Design review of a nanobody against a TNase-like domain-containing protein

Target, a TNase-like domain-containing protein: MYQYQATVERVVDGDTIYVTVDLGFFLTSMMKLRLRGVDTPEIRGKERPEGLKAKAFVQEKLPLGKKIVINSYKIGKYGRYIADVFFHESSENWQEILKDGINLSQLLLEKGLAEPYPVD

Starting nanobody (numbered sequentially, not by an antibody scheme): ELQLVESGGGLVQAGGSLTVSCAASGFTFSNYVTHWSRQAPGKERELVATIYVDGSIKYADTVKGRFTISRDNAKNTLYLQMNSLKPEDTAMYYCARYKLGRILEFYWGQGTQVTVSG

Computed backbone of the complex, before any changes:
């Protein structure tokens, strides 16, 4: 498990985002992240209204270009990295995010916008 | 110390009813998102029912209308009342809550076995 600074590129739905990860040495990588520990409603089919509500909430918290911190885990099925996403409401300073950042998965659970997707 | 202890499992005939319970110590259920999940042999663990902090409840489609999650705050106990049981409900049933901290983790009990015959 490693921590990285990242920049929000696109919110796909409530538990899936694209980010550009800063790897150091003038290297960056675009990655598709799956939020650890939660499952948001699908944005298609019967769950669409609740899925769009969760997506909109994440878009509000993680606007395009916002700097965040991620804890990366092993790649999951379907080529997505499982990650914790941390952000700060008023700061993009990586040290403040590391110290006092909000865990997006916990926030989604507390707001009733996601179901638990238990991890060991 | 934080503990979750499930109980009330057993053998029941199809169409029957059973209530499982989960006693918590070291924390108060009403302050957390808590849930029941289950795992059948050879299958992935699946979510069954969730109570959120505001008291709202959500069920998996496979149990909706048959199962009722509830909690007794005075006894600090979470319940799952299971009616109209089917053989596919056979599983180890776990209660859980998430751990407060920077990294989202879930605490689990050891589980209680529910076996539906017929």
């Amino acid at each position: 498990m490693y921590q990285y600074q990242a920049t929000v590129e696109r919110v796909v739905d409530g538990d899936t985002i694209y980010v550009t990860v800063d790897l150091g040495f003038f290297l960056t990588s675009m990655m598709k992240l799956r939020l650890r520990g939660v499952d948001t409603p699908e944005i298609r089919g019967k769950e669409r209204p609740e899925g769009l509500k969760a997506k909109a909430f994440v878009q509000e918290k993680l606007p395009l270009g916002k700097k965040i911190v991620i804890n990366s885990y092993k790649i999951g099925k379907y080529g997505r990295y499982i990650a914790d996403v941390f952000f700060h409401e008023s700061s993009e300073n990586w040290q403040e995010i590391l110290k006092d950042g909000i865990n997006l998965s916990q926030l989604l659970l507390e707001k009733g916008l996601a179901e638990p997707y238990p991890v060991d | 110390e934080l503990q979750l202890v499930e109980s009330g499992g057993g053998l029941v005939q199809a169409g029957g009813s059973l209530t499982v319970s989960c006693a918590a110590s070291g924390f108060t259920f009403s302050n957390y998102v808590t849930h029941w999940s289950r795992q059948a042999p050879g299958k992935e663990r699946e979510l069954v029912a969730t109570i959120y902090v505001d008291g709202s409840i959500k069920y998996a489609d496979t149990v909706k209308g048959r199962f009722t999650i509830s909690r007794d705050n005075a006894k600090n106990t979470l319940y799952l009342q299971m009616n109209s049981l089917k053989p596919e409900d056979t599983a180890m049933y776990y209660c859980a809550r998430y751990k407060l901290g920077r990294i989202l983790e879930f605490y689990w009990g050891q589980g209680t076995q529910v076996t539906v015959s017929g």

All structures and binding outcomes here were computed, with no measurements behind them.

1. The first candidate combined S30D in CDR1 with G101L in CDR3. Binder S30 had no lasting contact, while the G101 backbone hydrogen-bonded to target Q106. Predicted affinity fell sharply, and the starting design remained the template. No reliable pose emerged, so contacts could not explain the loss.

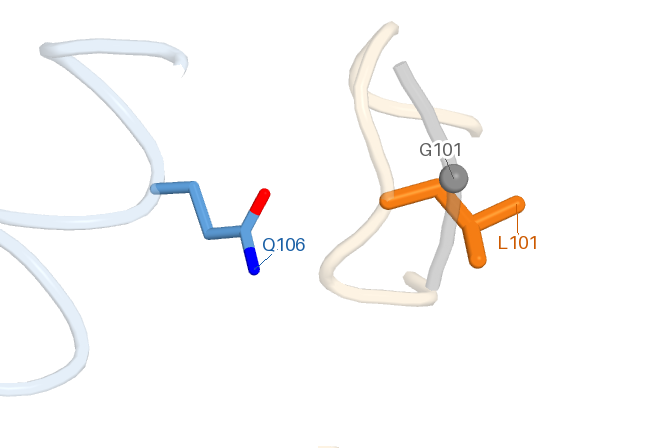
G101L beside target Q106, with the old side chain gray, the new one orange and target residues blue. Here and below, any dashes link polar atoms that lie close in one sampled model; the text counts only contacts that most of the models share.

2. T34D changed a CDR1 residue with no steady contact, and F106D replaced a CDR3 ring lying against target G37, P116, P118 and V119. Predicted affinity rose greatly, and this candidate became the template. Binder D106 touched target V119 and hydrogen-bonded to its backbone, while D34 stayed out of contact. Binder Y98 traded its hydrogen bond to target E110 for one to the Y117 backbone. A short carboxylate may suit this exposed backbone better than a ring, though neither edit was tested alone.

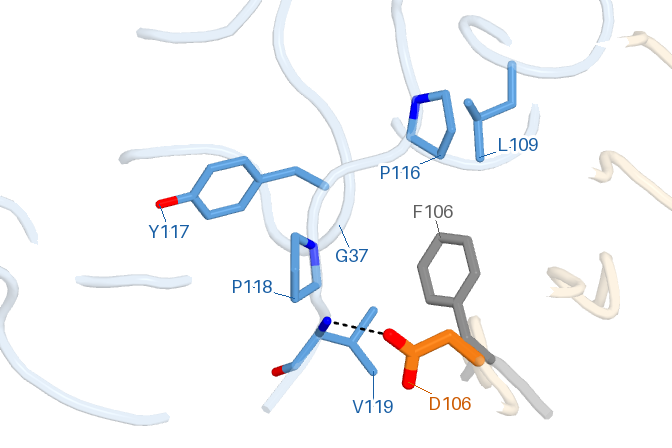
F106D with target G37, L109 and P116 through V119.

3. Y98V and G101P both altered CDR3. Binder Y98 had rested on target P116 and Y117, bonding to the latter's backbone, and the G101 backbone had bonded to target Q106. The candidate scored below the template. Both new residues only grazed the target, although binder L100 picked up a backbone bond to Q106. Valine probably lacked the reach of the ring.

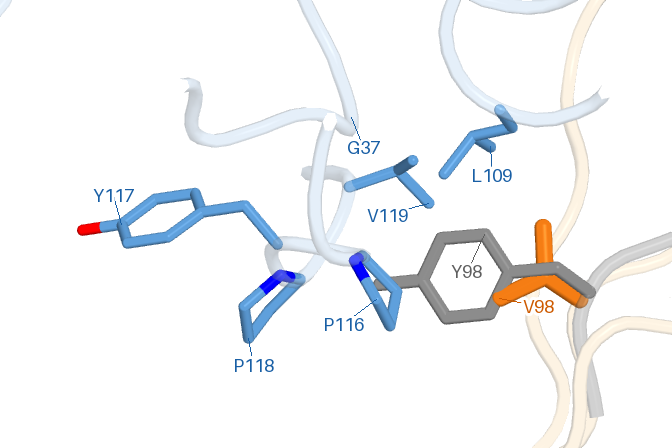
Y98V with target G37, L109 and P116 through V119.

4. T50V, Y52F and Y98F each removed a hydroxyl. In CDR2, T50 had touched target P116, and Y52 had touched target G112 and A114; the two tyrosines bonded to the target backbone at A114 and Y117, respectively. Predicted affinity was essentially unchanged, and the template was kept. Both hydrogen bonds disappeared, but all three positions kept their packing and F98 also reached target G37, suggesting that shape mattered more than the hydroxyls.

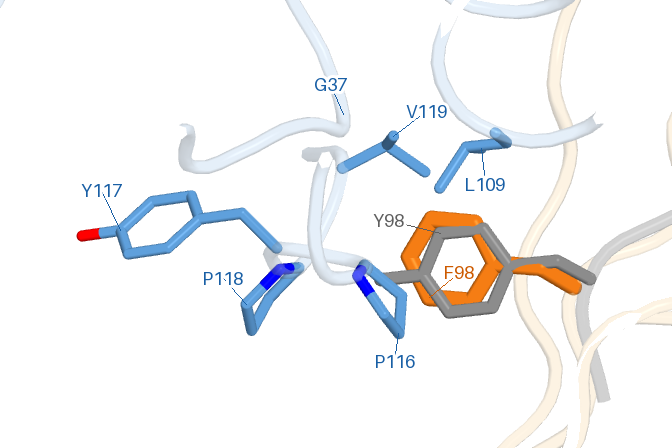
Y98F near target G37, P116 and Y117.

5. S30D, still outside the interface, was paired with L104G. In CDR3, L104 had packed against target S105, Q106 and L109 and bonded through its backbone to target R36. The pair was predicted to strengthen binding and was carried forward. G104 kept the backbone bond, while binder Y98 left target Y117, reached G37 and L109, and hydrogen-bonded to Q106. Removing the leucine may have made room for the tyrosine.

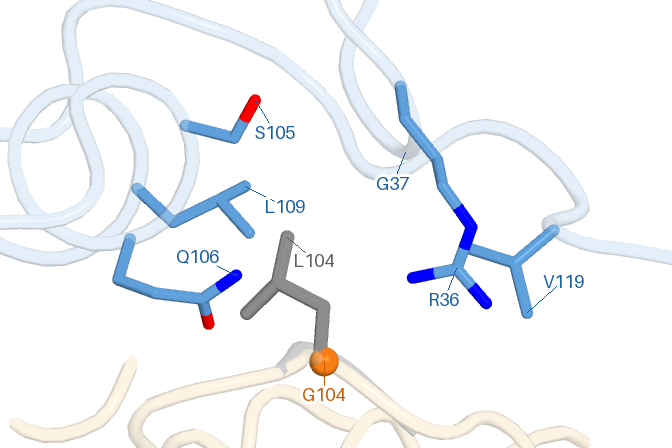
L104G among target R36, S105, Q106 and L109.

6. H35F replaced a CDR1 contact with target P116, and Y98S removed a ring that touched target G37, Q106, L109, P116 and V119. Predicted affinity decreased steeply. The complex could not be modelled with confidence, but serine was probably too small to cover that surface, and F35 may have contributed.

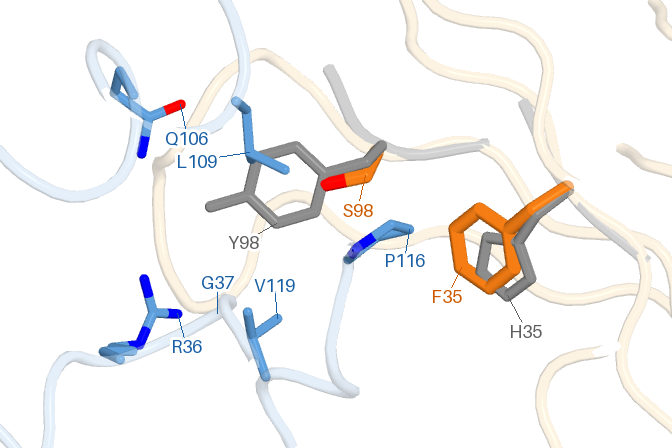
Y98S and H35F laid onto the template's pose, near target G37, Q106, L109 and P116.

7. K99I and D106F made CDR3 more hydrophobic. Binder K99 had only brushed target Q106, whereas D106 held the backbone of target V119. This candidate scored far below the template and had no dependable pose. Phenylalanine's side chain cannot hydrogen-bond as aspartate's does, a plausible cause of the loss.

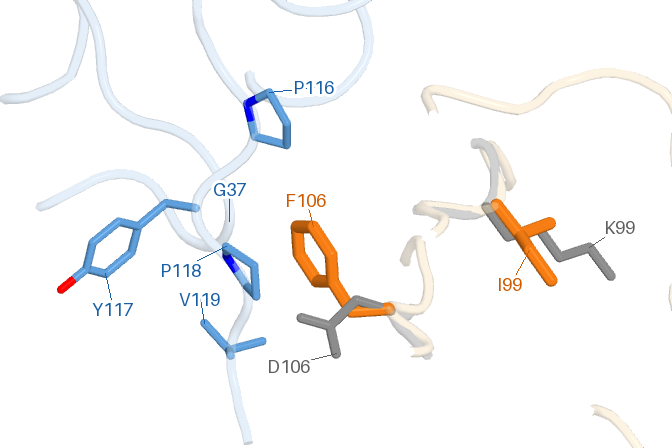
D106F and K99I with target G37 and P116 through V119.

8. Y52F came with G101W. Binder Y52 had touched target G112 and bonded to the A114 backbone, and binder G101 had lightly touched target Q106. Predicted affinity fell a long way, leaving the pose uncertain. Since Y52F had been tolerated in candidate 4, the very bulky tryptophan was the likelier cause.

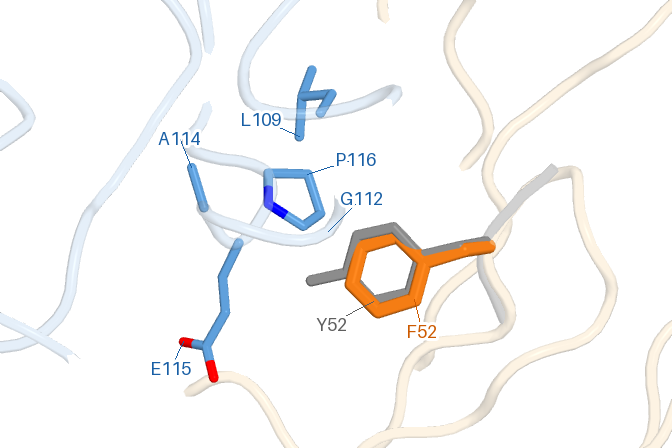
Y52F laid onto the template's pose, beside target G112, A114 and P116.

9. G104L and D106F restored two starting residues, at positions hydrogen-bonded to target R36 and V119. Together they were predicted to weaken binding greatly. L104 kept its bond and again met target S105 and Q106, while F106 lay against target R36 and G37, without the V119 bond. Binder Y98 lost its bond to target Q106, consistent with leucine competing for that space.

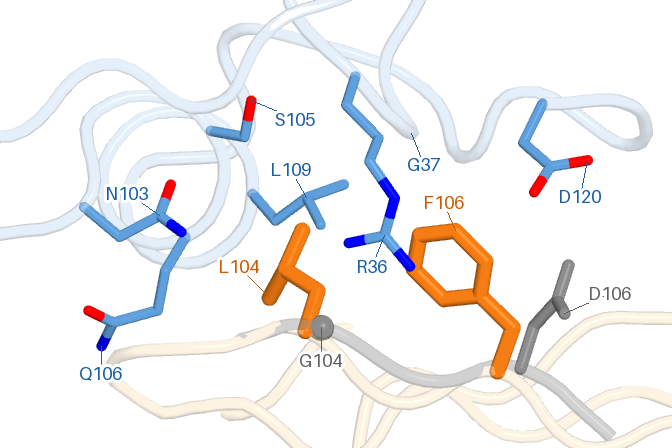
G104L and D106F with target R36, G37, S105 and Q106.

10. G101D, G104D and D106E added two acids to CDR3 and lengthened a third. The old residues had skimmed target Q106, bonded to R36 and bonded to V119, respectively. Predicted affinity decreased sharply, and no trustworthy pose was found. Crowded negative charge or lost glycine flexibility could have disturbed the loop.

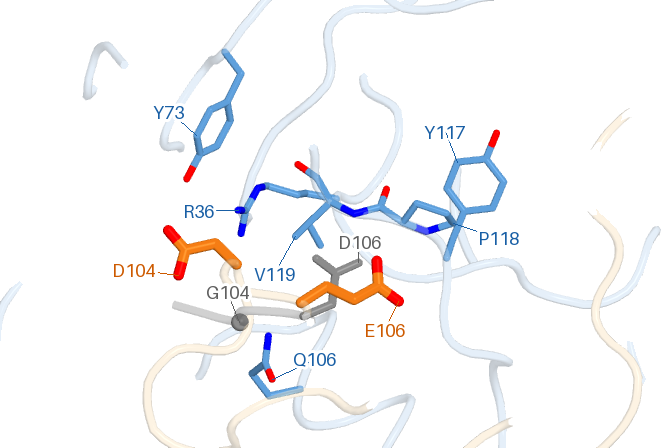
D106E and G104D laid onto the template's pose, near target R36, Q106 and V119.

11. G101S and E105W replaced CDR3 residues with only faint contacts, to target Q106 and V119. The candidate scored far below the template and could not be placed reliably. Those slight contacts did not explain the loss, though tryptophan may have been too large for position 105.

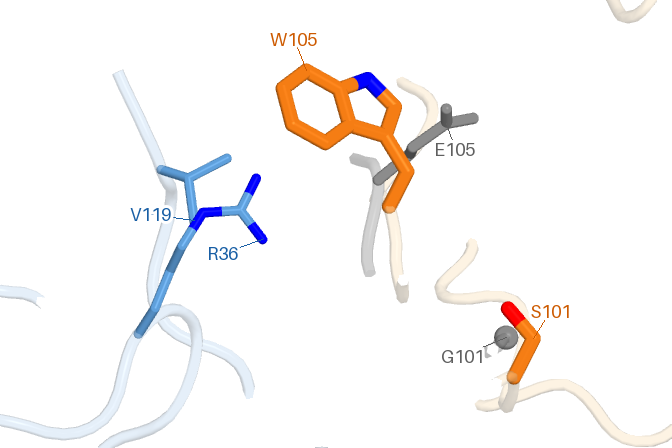
E105W and G101S with target R36 and V119.

12. G101T was combined with I103T. Binder G101 had grazed target Q106, and I103 had leaned on target F86. Predicted affinity fell steeply. T101 still only grazed Q106, while T103 gained a backbone bond to target R36 but no longer met F86. The aromatic ring probably favored a larger, nonpolar partner, although branching at 101 could also have strained the loop.

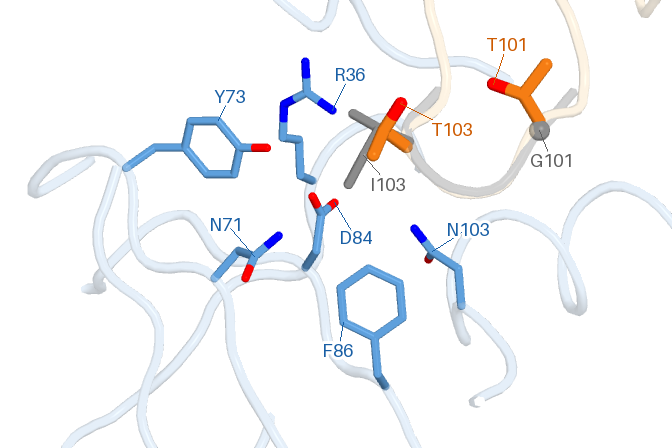
I103T and G101T with target R36, Y73, F86 and N103.

13. H35L and D106Y changed residues that contacted target P116 and V119, respectively. They were predicted to weaken binding considerably. L35 still touched P116, and Y106 packed broadly and bonded to the backbones of target G37 and Y117. However, the V119 bond was gone, binder V33 left target P116, and binder Y98 lost its G37 contact and Q106 bond. The new ring seemed to gain its contacts at its neighbors' expense.

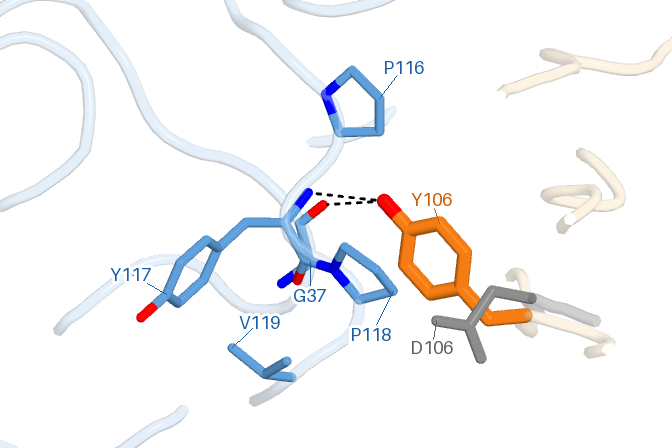
D106Y with target G37 and P116 through V119.

14. K99L, G101L and E105V put aliphatic side chains into CDR3. The first two positions had brushed target Q106, and the third target V119. Predicted affinity increased, making this the template. L99 had no steady contact, V105 remained marginal, and the L101 backbone bonded to target Q106. The gain may have come from loop shape, since no new side-chain packing appeared. G101L had also been part of candidate 1, so its effect perhaps depended on the surrounding sequence.

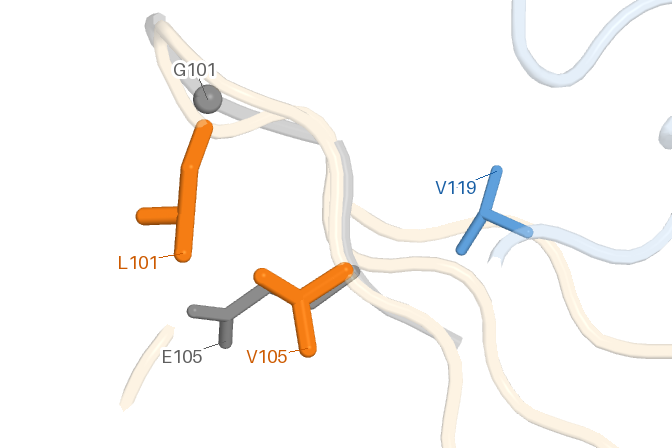
G101L and E105V with target V119.

15. V33I and H35L altered two CDR1 residues resting on target P116, and D106F removed the carboxylate bonded to target V119. The candidate scored far below the template, with no credible pose. Losing D106 again was a likely cause, but the CDR1 edits could not be cleared.

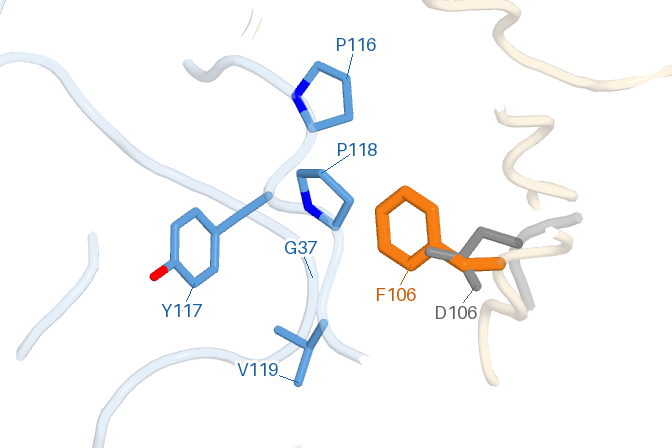
D106F beside target G37 and P116 through V119.

16. H35D placed an acid at the contact with target P116, and D106K reversed the charge beside target V119. Predicted affinity decreased greatly, and the binding geometry was unresolved. Lysine's side chain cannot accept a backbone hydrogen bond, and aspartate is a poor packing partner for proline, so either edit could have hurt.

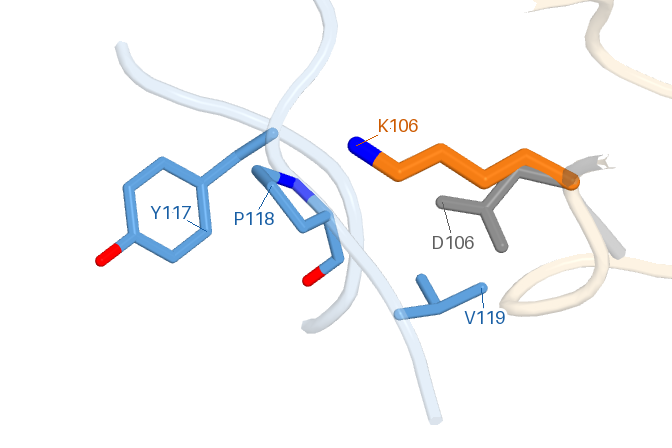
D106K laid onto the template's pose, beside target Y117, P118 and V119.

17. Y52N, L100F and R102E came together. Binder Y52 had bonded to target A114, and L100 had touched target Q106, L109 and E110. Binder R102 had lain on target F86, bonded to the backbones of target I97, L98 and G101, and reached target N103 through its own backbone. Predicted affinity fell sharply, without a reliable pose. Glutamate cannot donate hydrogen bonds to backbone carbonyls as arginine does, which probably contributed.

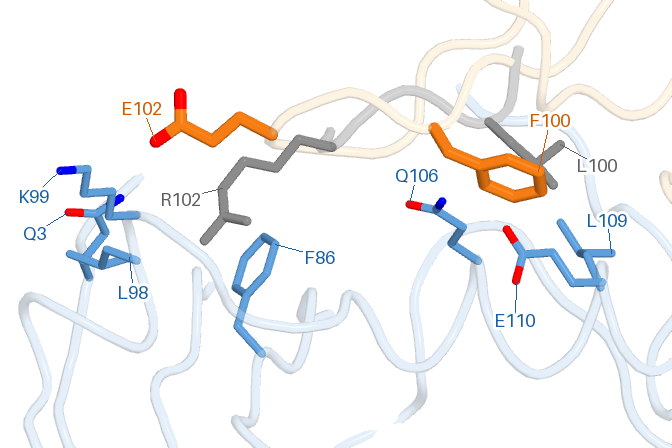
R102E and L100F with target F86, L98, Q106, L109 and E110.

18. L101H, R102Q and D106W changed the CDR3 residues bonded to target Q106, the target backbone around L98, and target V119, respectively. The edits were predicted to weaken binding severely, and no convincing pose remained. Glutamine probably could not reproduce arginine's network, nor tryptophan aspartate's bond, but their effects were not separated.

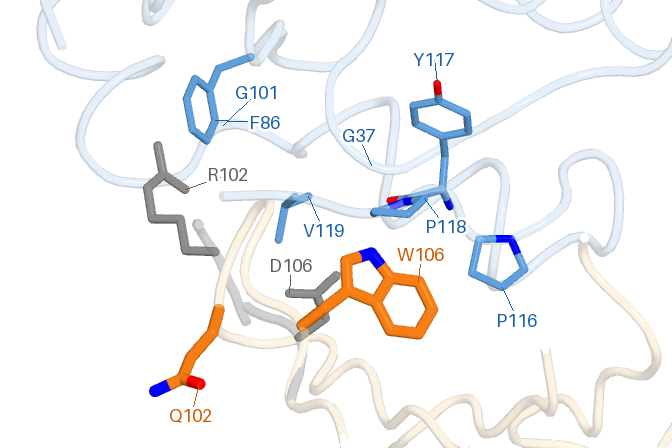
R102Q and D106W laid onto the template's pose, with target F86, G101 and P116 through V119.

Candidate 14 was the best overall and scored far above the starting design. It carried S30D, T34D, K99L, G101L, L104G, E105V and F106D, and its interface was predicted with confidence.

Final nanobody: ELQLVESGGGLVQAGGSLTVSCAASGFTFDNYVDHWSRQAPGKERELVATIYVDGSIKYADTVKGRFTISRDNAKNTLYLQMNSLKPEDTAMYYCARYLLLRIGVDYWGQGTQVTVSG

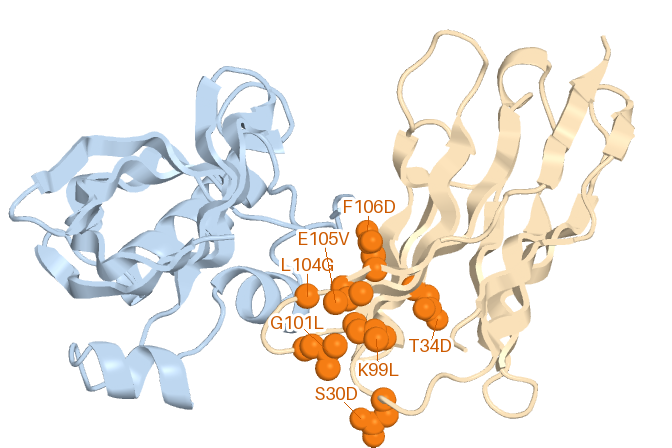
The final complex, with the target pale blue, the binder pale orange and side chains that differ from the start as orange spheres.

The predictions favored an interface led by CDR3 and rich in hydrogen bonds to the target's backbone. That meant arginine at binder position 102, facing target I97, L98 and G101, and aspartate at 106, facing target V119. They also favored an aromatic ring at 98, with glycine at 104 apparently leaving it room, and nonpolar I103 against target F86. Binder L100 covered target Q106, L109 and E110. Outside CDR3, binder V33, H35 and T50 surrounded target P116, and either tyrosine or phenylalanine seemed acceptable at 52. Binder N31, L47, D61 and W108 met target E110, E115, K46 and P118, respectively, but were never varied.

The predictions disfavored every candidate that replaced binder D106, R102 or H35, shrank Y98, put a side chain back at 104 or introduced tryptophan into CDR3. Aliphatic residues at 99, 101 and 105 were favored as a set. Because every candidate carried several edits, these preferences remained inferences from combinations.